Scientist: What is the target?

Colleague: Ribosomal RNA small subunit methyltransferase J from Cellvibrionales, possibly just one domain. The site centres on a short helix and its flanking loops.

Scientist: Here is the target sequence: MQLAVTAADESHVPAAEALADALAIPYLGVTPEKFINQYPFILRRGDMLQLCATGRKAPGPVGVDFVSGAAAHRRKYGGGKGQQIAKAAGIRSGFYPRIVDATAGLGRDAFVLASLGSEVRMLERNPVVYALLEDGVRRLRQAAEMDRELGPIAERLVLEPRVDSAVAWLAAQEQESIPVIYLDPMFPSRDKSAKVKKEMVAFHEIVGSDEDADGLLEPACAACYYRTVVKRPRLAPDLNGQAPSLRFEGKSGRFDIYTRHGIPG

And our starting nanobody: QVQLQESGGGLVQPGGSLRLSCAASGDLSNVRAEGWYRQSPGKQRELVATITSSGIIAHVYSVKGRFTISRENAKNAWYLQMNSLKPEDTGVYYCHAAFKKKGKSWGQGTQVTVSS

This is the structural model for those sequences.
């Protein structure tokens, strides 16, 4: 699949060229994404890095925006979304375990977990997704200098240097050294006919097939101290064919929980 | 008990090469993954490369294409071939073995210095 980098304007040219070099993909200059039809996708380097599908009816761009998300999430943290993921991860008053999100993607769940109070370390092996995520973390840290509510969240949200296998990274961790491991493996478990938002279609085209998701479970369960949490579509089979200890079902998905040690208290 | 000893560190100019070796003694049948970590001045220890018992390999991206982890099971040894070295590769390199069951093992570390 063809992917190239553009700069949004002249002030972003150096960053766009550096990105193209780092990803070993072409740099196309300062060009609006609407007019680059020879590439089905472009990375547009502006103030926010965005993955843009081209063409007349292309879906909207994909980027990581923790700053606007922080404002929206403040209103939502009294609702059910935060309660389900917190329960799955074992987060509660007085207990905020460190979490590794080994399949961070665009960082949406990791950001929620960090907003809830846990330190979250993110792994992402796909170089394009990693670039989007790195840009989002950078902008969050910049905004946090001027926003007291963002400071603690920015400190808790850490992007691990990119490695090319989450399975091997997890296998290298000392046994029971990570309080909670969070997995949201995407593509092999969810079939083609799923109703996918426009953003996810573009994302799937770039990401493609990823590392064997079933292979994540055993090393994650070995490395965790309290639990490994696996986010699944509601009807998906069990990861690696292994039944979880606990299951929390919601309307659009579920959390399968593989426990090792009990949460304190 | 598994004991680990690194060798092969030293001072090298930018663009140069070094080969680190980790010699292990003891029973490696319980090892889940062998690897290399490094600690740069003022920073935390970080993973550089690892190889699982089933042969799955990972490198941190900053060294991909320049460093290669390999393993010789018959010698209870694994290696880090480091090519095209850069000043930012300077640090103390530790070999590591992660176990399937409770246990861990670290070498004492070997200094790598990349300086013109």
């Amino acid at each position: 699949m063809q992917l190239a980098v553009t700069a949004a304007d002249e002030s972003h040219v150096p960053a766009a060229e550096a990105l193209a070099d780092a990803l070993a993909i072409p740099y196309l200059g300062v060009t609006p994404e609407k007019f680059i039809n020879q590439y089905p996708f472009i990375l547009r380097r502006g103030d926010m890095l965005q993955l843009c599908a081209t063409g007349r009816k292309a879906p909207g761009p994909v980027g990581v925006d923790f700053v606007s998300g922080a404002a929206a999430h403040r209103r939502k943290y009294g609702g059910g979304k935060g309660q389900q993921i917190a329960k799955a991860a074992g987060i509660r008053s007085g207990f905020y375990p460190r979490i590794v999100d080994a399949t961070a993607g665009l960082g949406r769940d990791a950001f929620v977990l960090a907003s809830l109070g846990s330190e979250v370390r993110m792994l992402e092996r796909n170089p394009v997704v990693y670039a989007l995520l790195e840009d989002g973390v950078r902008r969050l840290r910049q905004a946090a200098e001027m926003d007291r509510e963002l400071g603690p969240i920015a400190e808790r949200l850490v992007l691990e240097p990119r490695v090319d296998s989450a399975v091997a990274w997890l296998a290298a961790q000392e046994q029971e050294s990570i309080p909670v491991i969070y997995l949201d493996p995407m593509f092999p478990s969810r079939d083609k006919s799923a109703k996918v938002k426009k953003e996810m279609v573009a994302f799937h085209e770039i990401v493609g097939s990823d590392e064997d998701a079933d292979g994540l479970l055993e090393p994650a369960c070995a490395a965790c101290y309290y639990r490994t949490v696996v986010k699944r579509p509601r009807l998906a089979p069990d990861l690696n064919g292994q039944a979880p200890s606990l299951r929390f079902e919601g309307k659009s998905g579920r959390f399968d929980i593989y426990t090792r040690h009990g949460i304190p208290g | 008990q598994v004991q680990l000893q690194e060798s092969g560190g030293g001072l090298v100019q930018p663009g140069g090469s070094l080969r680190l070796s980790c010699a292990a003694s003891g029973d490696l049948s319980n090892v889940r993954a062998e690897g290399w970590y490094r600690q740069s001045p003022g920073k935390q220890r970080e993973l550089v490369a690892t190889i699982t018992s089933s042969g799955i390999i990972a490198h941190v991206y900053s060294v991909k294409g320049r460093f290669t982890i390999s393993r010789e099971n018959a010698k209870n040894a694994w290696y880090l071939q480091m090519n095209s070295l850069k000043p930012e590769d300077t640090g103390v390199y530790y070999c590591h073995a992660a176990f399937k069951k409770k246990g861990k093992s670290w070498g004492q570390g070997t200094q790598v210095t990349v300086s013109s």

How do they meet?

Colleague: All binding effects and structures here come from modelling, not from experiment. Numbering is sequential along each chain, and residues above 160 are always the target's. The nanobody's CDR2 and neighbouring framework cover P161 to W169, CDR1 rests on A171, and CDR3 reaches A172, E174 and Q175. Each round mutates the best design so far, the template.

Scientist: What about T50E, I56S and H59Q in CDR2, with K102R in CDR3?

Colleague: Predicted affinity decreases sharply, and the variant finds no reliable binding position. T50 sits against the target's A168 and A172, plausibly a poor place for a charged glutamate, but any of the four mutations could contribute.

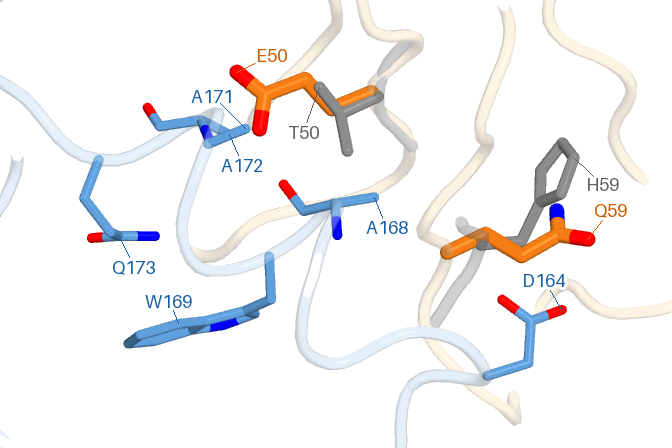
T50E and H59Q overlaid on the template's pose near D164, A168 and A172, with old side chains gray, new ones orange and target residues blue. The close-ups each come from a single predicted structure, whose polar contacts are dashed; the description keeps to bonds found in a majority of the models.

Scientist: And R32K alone, in CDR1?

Colleague: It is predicted to be tolerated, with no real change. Lysine keeps arginine's contact with A171 and adds a hydrogen bond to the backbone of Q173. The binder's K101 gains a bond to Q175 while its Y37 loses one to A172, so these may cancel. The template stays.

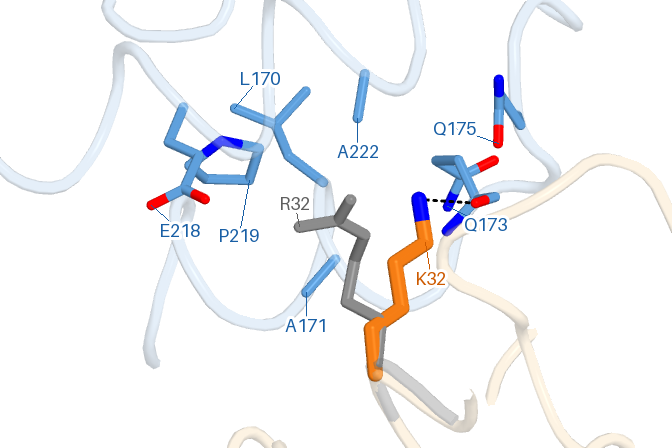
R32K beside the target's A171, Q173 and Q175.

Scientist: How do T52L, I56L, H59L and K102Q fare?

Colleague: The set is predicted to be damaging. L52 extends its packing from A168 to A171, and L56 settles against V167 and A168. Positions 59 and 102 keep their hydrogen bonds, which use the binder's backbone. Framework K64 stops packing against D164, but the contacts hardly explain the decline.

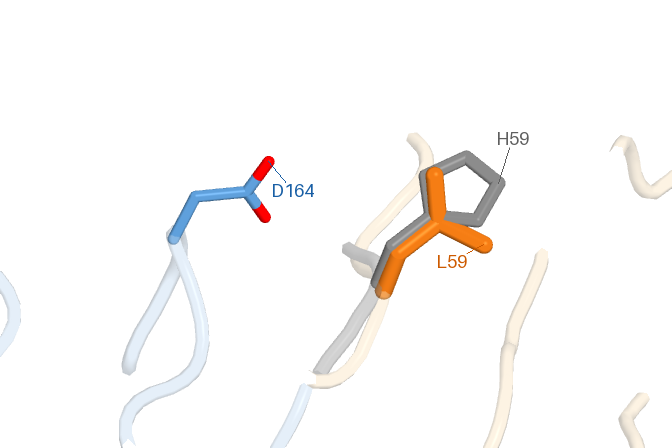
H59L next to the target's D164.

Scientist: Suppose we combine A58I in CDR2 with K100R, K102N and K104A in CDR3.

Colleague: That is predicted to be severely damaging, with no dependable complex. A58 lies against S165, where isoleucine may not fit, and K104A removes a salt bridge with E174. Neither effect is isolated here.

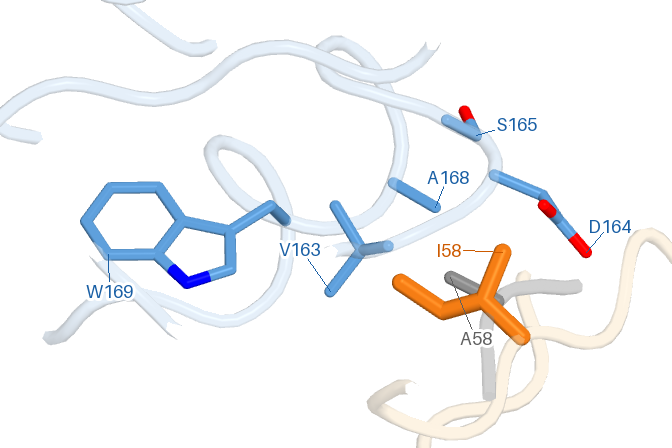
A58I near the target's S165, A168 and W169.

Scientist: What happens with R32K and E34Q in CDR1, plus K100Y and K102R?

Colleague: Predicted affinity increases greatly, and this becomes the template. K100 only grazed Q175, whereas Y100 bonds to it through its backbone, as K101 now does. R102 trades its bond to Q175 for a salt bridge with E176. K32 leaves A171 and bonds to the Q173 backbone, A33 gains contact with A172, and Q34, like E34, makes no lasting contact. Framework Y37 and W106 lose their hydrogen bonds. Since R32K alone was neutral, the gain probably needs at least one of the other mutations.

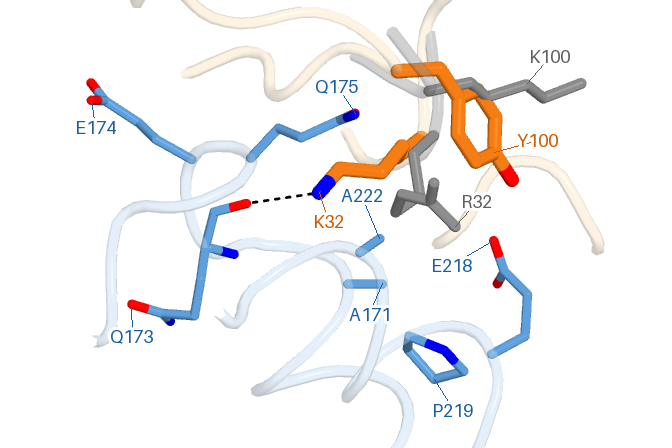
R32K and K100Y among the target's A171, Q173, Q175, E218 and A222.

Scientist: Does I57E in CDR2 matter?

Colleague: Predicted affinity is essentially unchanged, so we keep I57. Both side chains merely skim D164, S165 and A168, which may be why a charge is accepted.

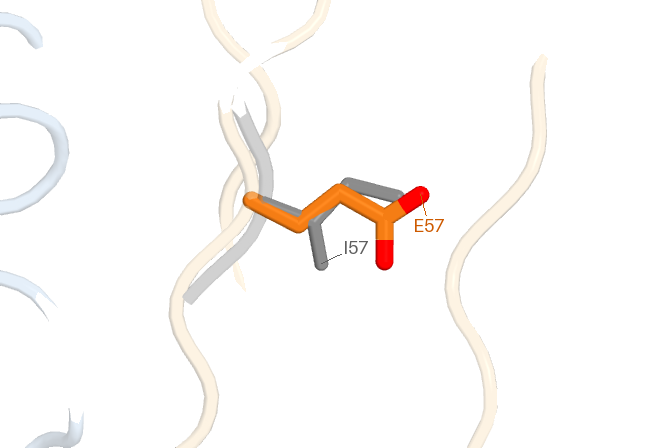
I57E, with no target residue close enough to draw.

Scientist: And its neighbour, with I56F?

Colleague: Here predicted affinity decreases steeply, and the model cannot place the binder with confidence. I56 only brushes S165, V167 and A168. A rigid ring might crowd that helix or disturb CDR2, though the light contacts don't establish a cause.

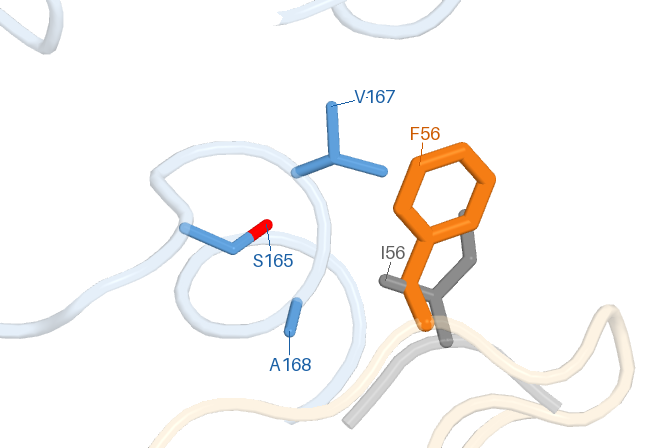
I56F facing the target's S165, V167 and A168.

Scientist: What does Y100S do?

Colleague: It is predicted to be very damaging. Serine retains the backbone bond to Q175, and the binder's K104 even regains its salt bridge with E174, so the contacts don't account for the loss. Being a single mutation, it does suggest that the tyrosine side chain matters, perhaps by filling space or shaping CDR3.

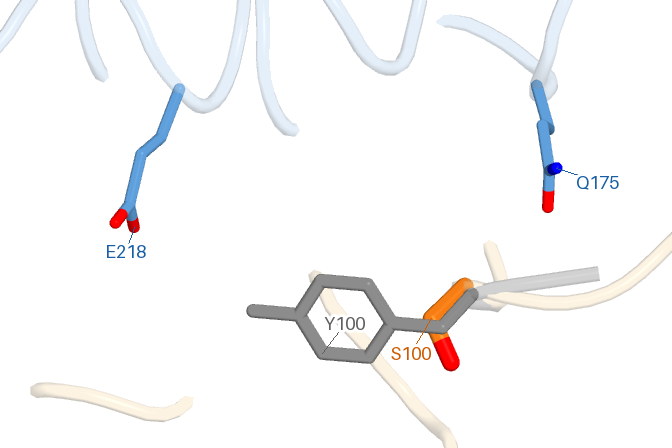
Y100S near the target's Q175 and E218.

Scientist: Take Q34E, I56L, Y100K and R102K together.

Colleague: A large decrease in predicted affinity follows. Three of these restore starting residues. K100 and K102 just graze Q175, losing the backbone bond at 100 and the salt bridge to E176. E34 stays out of steady contact, and L56's closer fit to V167 and A168 doesn't rescue the combination.

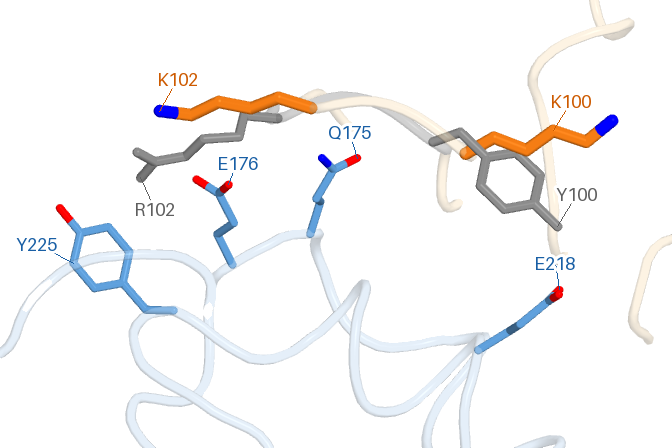
R102K and Y100K near the target's Q175, E176 and E218.

Scientist: How about K32H, A33M, Y100T and R102I?

Colleague: They are predicted to be heavily damaging, leaving no trustworthy model of the complex. A33 nestles against A171 and A172, where methionine may be too long. The tyrosine also goes, as do the side chains bonding to Q173 and E176, so the blame cannot be assigned.

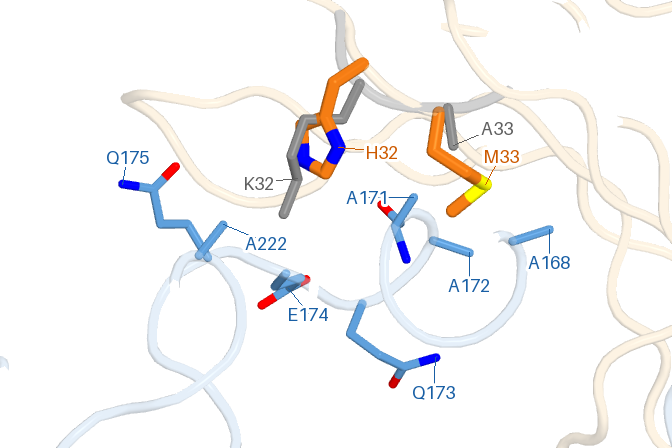
K32H and A33M overlaid on the template's pose near A171, A172 and Q173.

Scientist: And K32T, A33L, I56M and R102K?

Colleague: Predicted affinity decreases drastically, again without a settled binding position. Y100 is present, so it cannot hold the interface alone. Threonine may be too short to reach the Q173 backbone and leucine too bulky beside A171 and A172, but the other two mutations could also count.

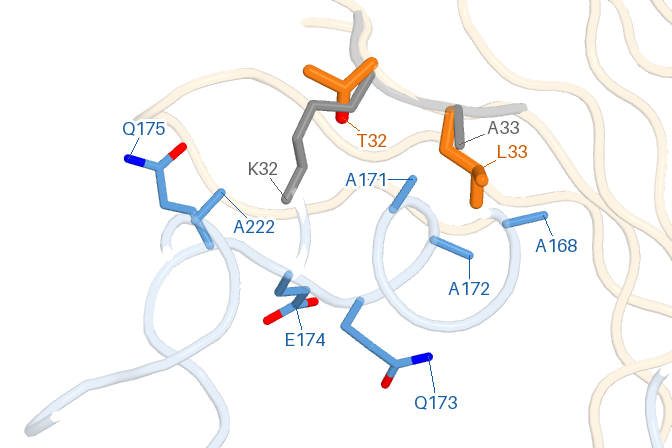
K32T and A33L overlaid on the template's pose beside A171, A172 and Q173.

Scientist: What comes of I56V, F99V, Y100W and K104R?

Colleague: This combination is predicted to be strongly damaging. V56 and V99 lose faint contacts with V167 and Q175, respectively. W100 lies against A222 but drops the bond to Q175. R104 adds contact with Q173 and a bond to the A172 backbone, while R102 loses its salt bridge. An aromatic ring at 100 is evidently no guarantee, though tryptophan's own effect is unknown.

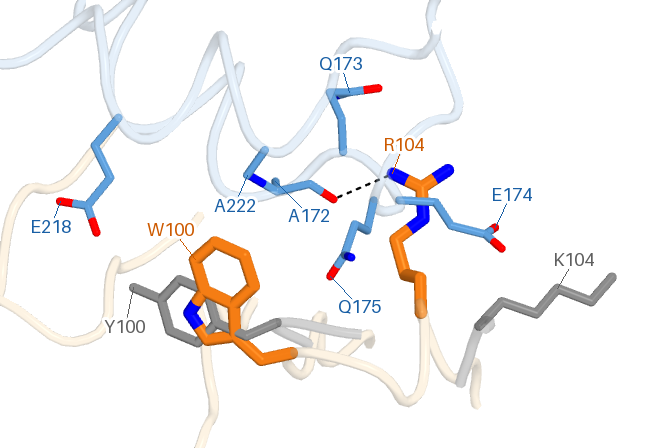
K104R and Y100W near the target's A172, Q173, E174 and A222.

Scientist: What about G103P, within CDR3?

Colleague: It is predicted to be advantageous, and becomes the template. Proline, like glycine, scarcely meets E174, but its surroundings shift. Y100 gives up Q175 to hydrogen-bond with E218 and rest on A222, and K32 returns to A171. The R102 salt bridge and framework L47's contact with W169 disappear. Proline restricts the backbone, so it may hold the loop in a shape that suits the tyrosine.

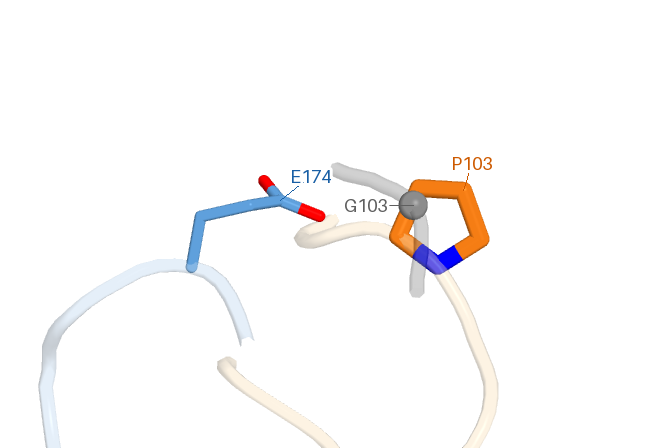
G103P beside the target's E174.

Scientist: Does F99Y change anything?

Colleague: It is predicted to be tolerated, without a gain, so F99 stays. Either ring only skirts Q175, and the added hydroxyl finds no evident partner on the target.

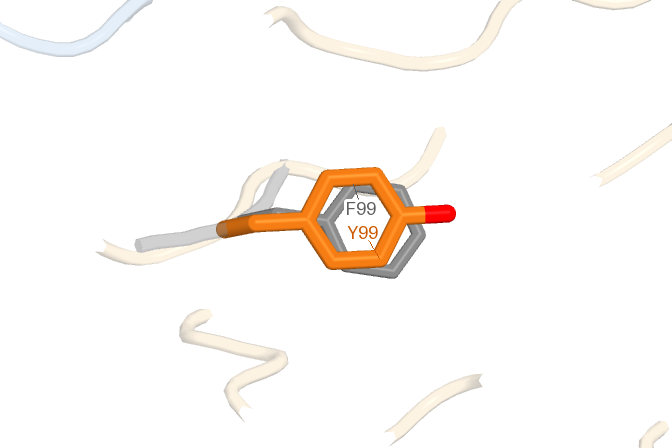
F99Y, with no target residue near enough to show.

Scientist: And K32Y?

Colleague: Predicted affinity decreases dramatically, and no convincing complex emerges. K32 lies along A171 and bonds to the Q173 backbone. Arginine also worked here in the starting design, so this spot seems to prefer a flexible, positive side chain to a broad ring.

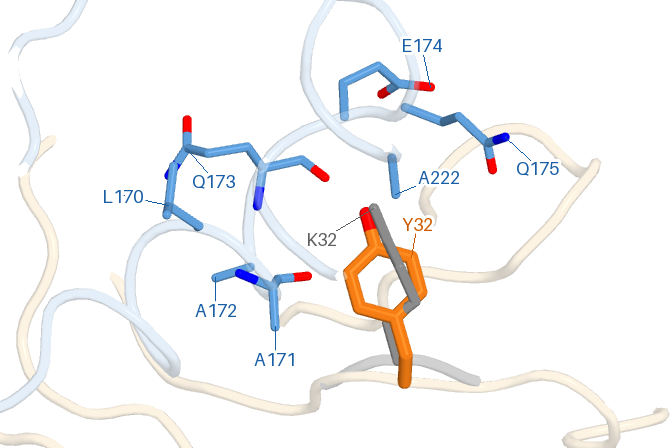
K32Y overlaid on the template's pose near A171, Q173 and A222.

Scientist: What about K104A by itself?

Colleague: Predicted affinity holds steady, and the template is kept. Alanine loses lysine's bond to the A172 backbone and its packing on E174, but its own backbone still bonds to E174. The side chain seems dispensable in this template.

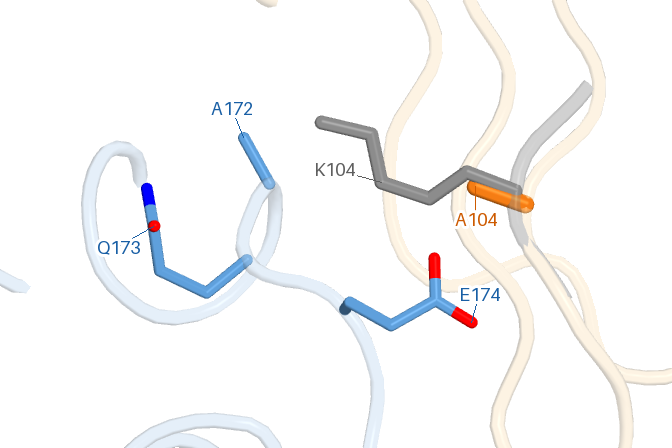
K104A near the target's A172, Q173 and E174.

Scientist: Which design is best overall?

Colleague: The one carrying R32K, E34Q, K100Y, K102R and G103P. Its modelled interface is confident, and its predicted affinity is far above the start's.

Its sequence is: QVQLQESGGGLVQPGGSLRLSCAASGDLSNVKAQGWYRQSPGKQRELVATITSSGIIAHVYSVKGRFTISRENAKNAWYLQMNSLKPEDTGVYYCHAAFYKRPKSWGQGTQVTVSS

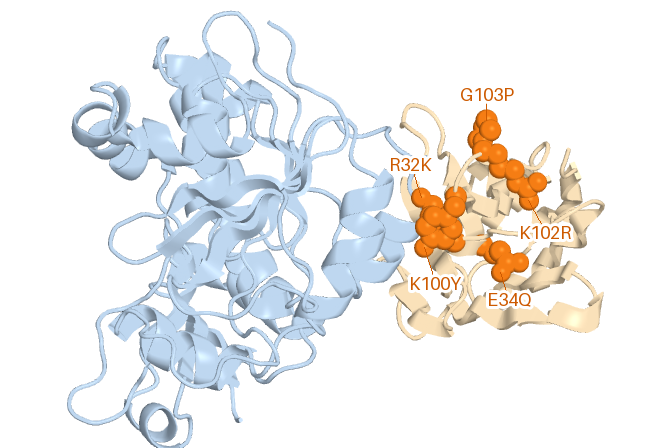
The final complex, with the target pale blue, the binder pale orange and mutated side chains as orange spheres.

Scientist: So what does this target want from a binder?

Colleague: The predictions favor small binder residues, A33, T50, T52, A58 and A98, against the target's S165, A168, A171 and A172, although their size was never varied in isolation. On one side, the binder's H59 and Y61 pair backbones with D164 and R162, V60 covers P161 and V163, and K64 forms a salt bridge with D164. On the other, they favor a long, positive side chain at 32 by A171 and Q173, tyrosine at 100 reaching E218 and A222, and proline at 103, with the backbones of 101 and 104 bonding to Q175 and E174.

Binder positions 57, 99 and 104 each accept the single mutation tried. The clearest things to avoid are tyrosine at 32, phenylalanine at 56 and serine at 100. Extra bulk or charge against the alanine-rich helix also looks risky, though that evidence comes from combined mutations.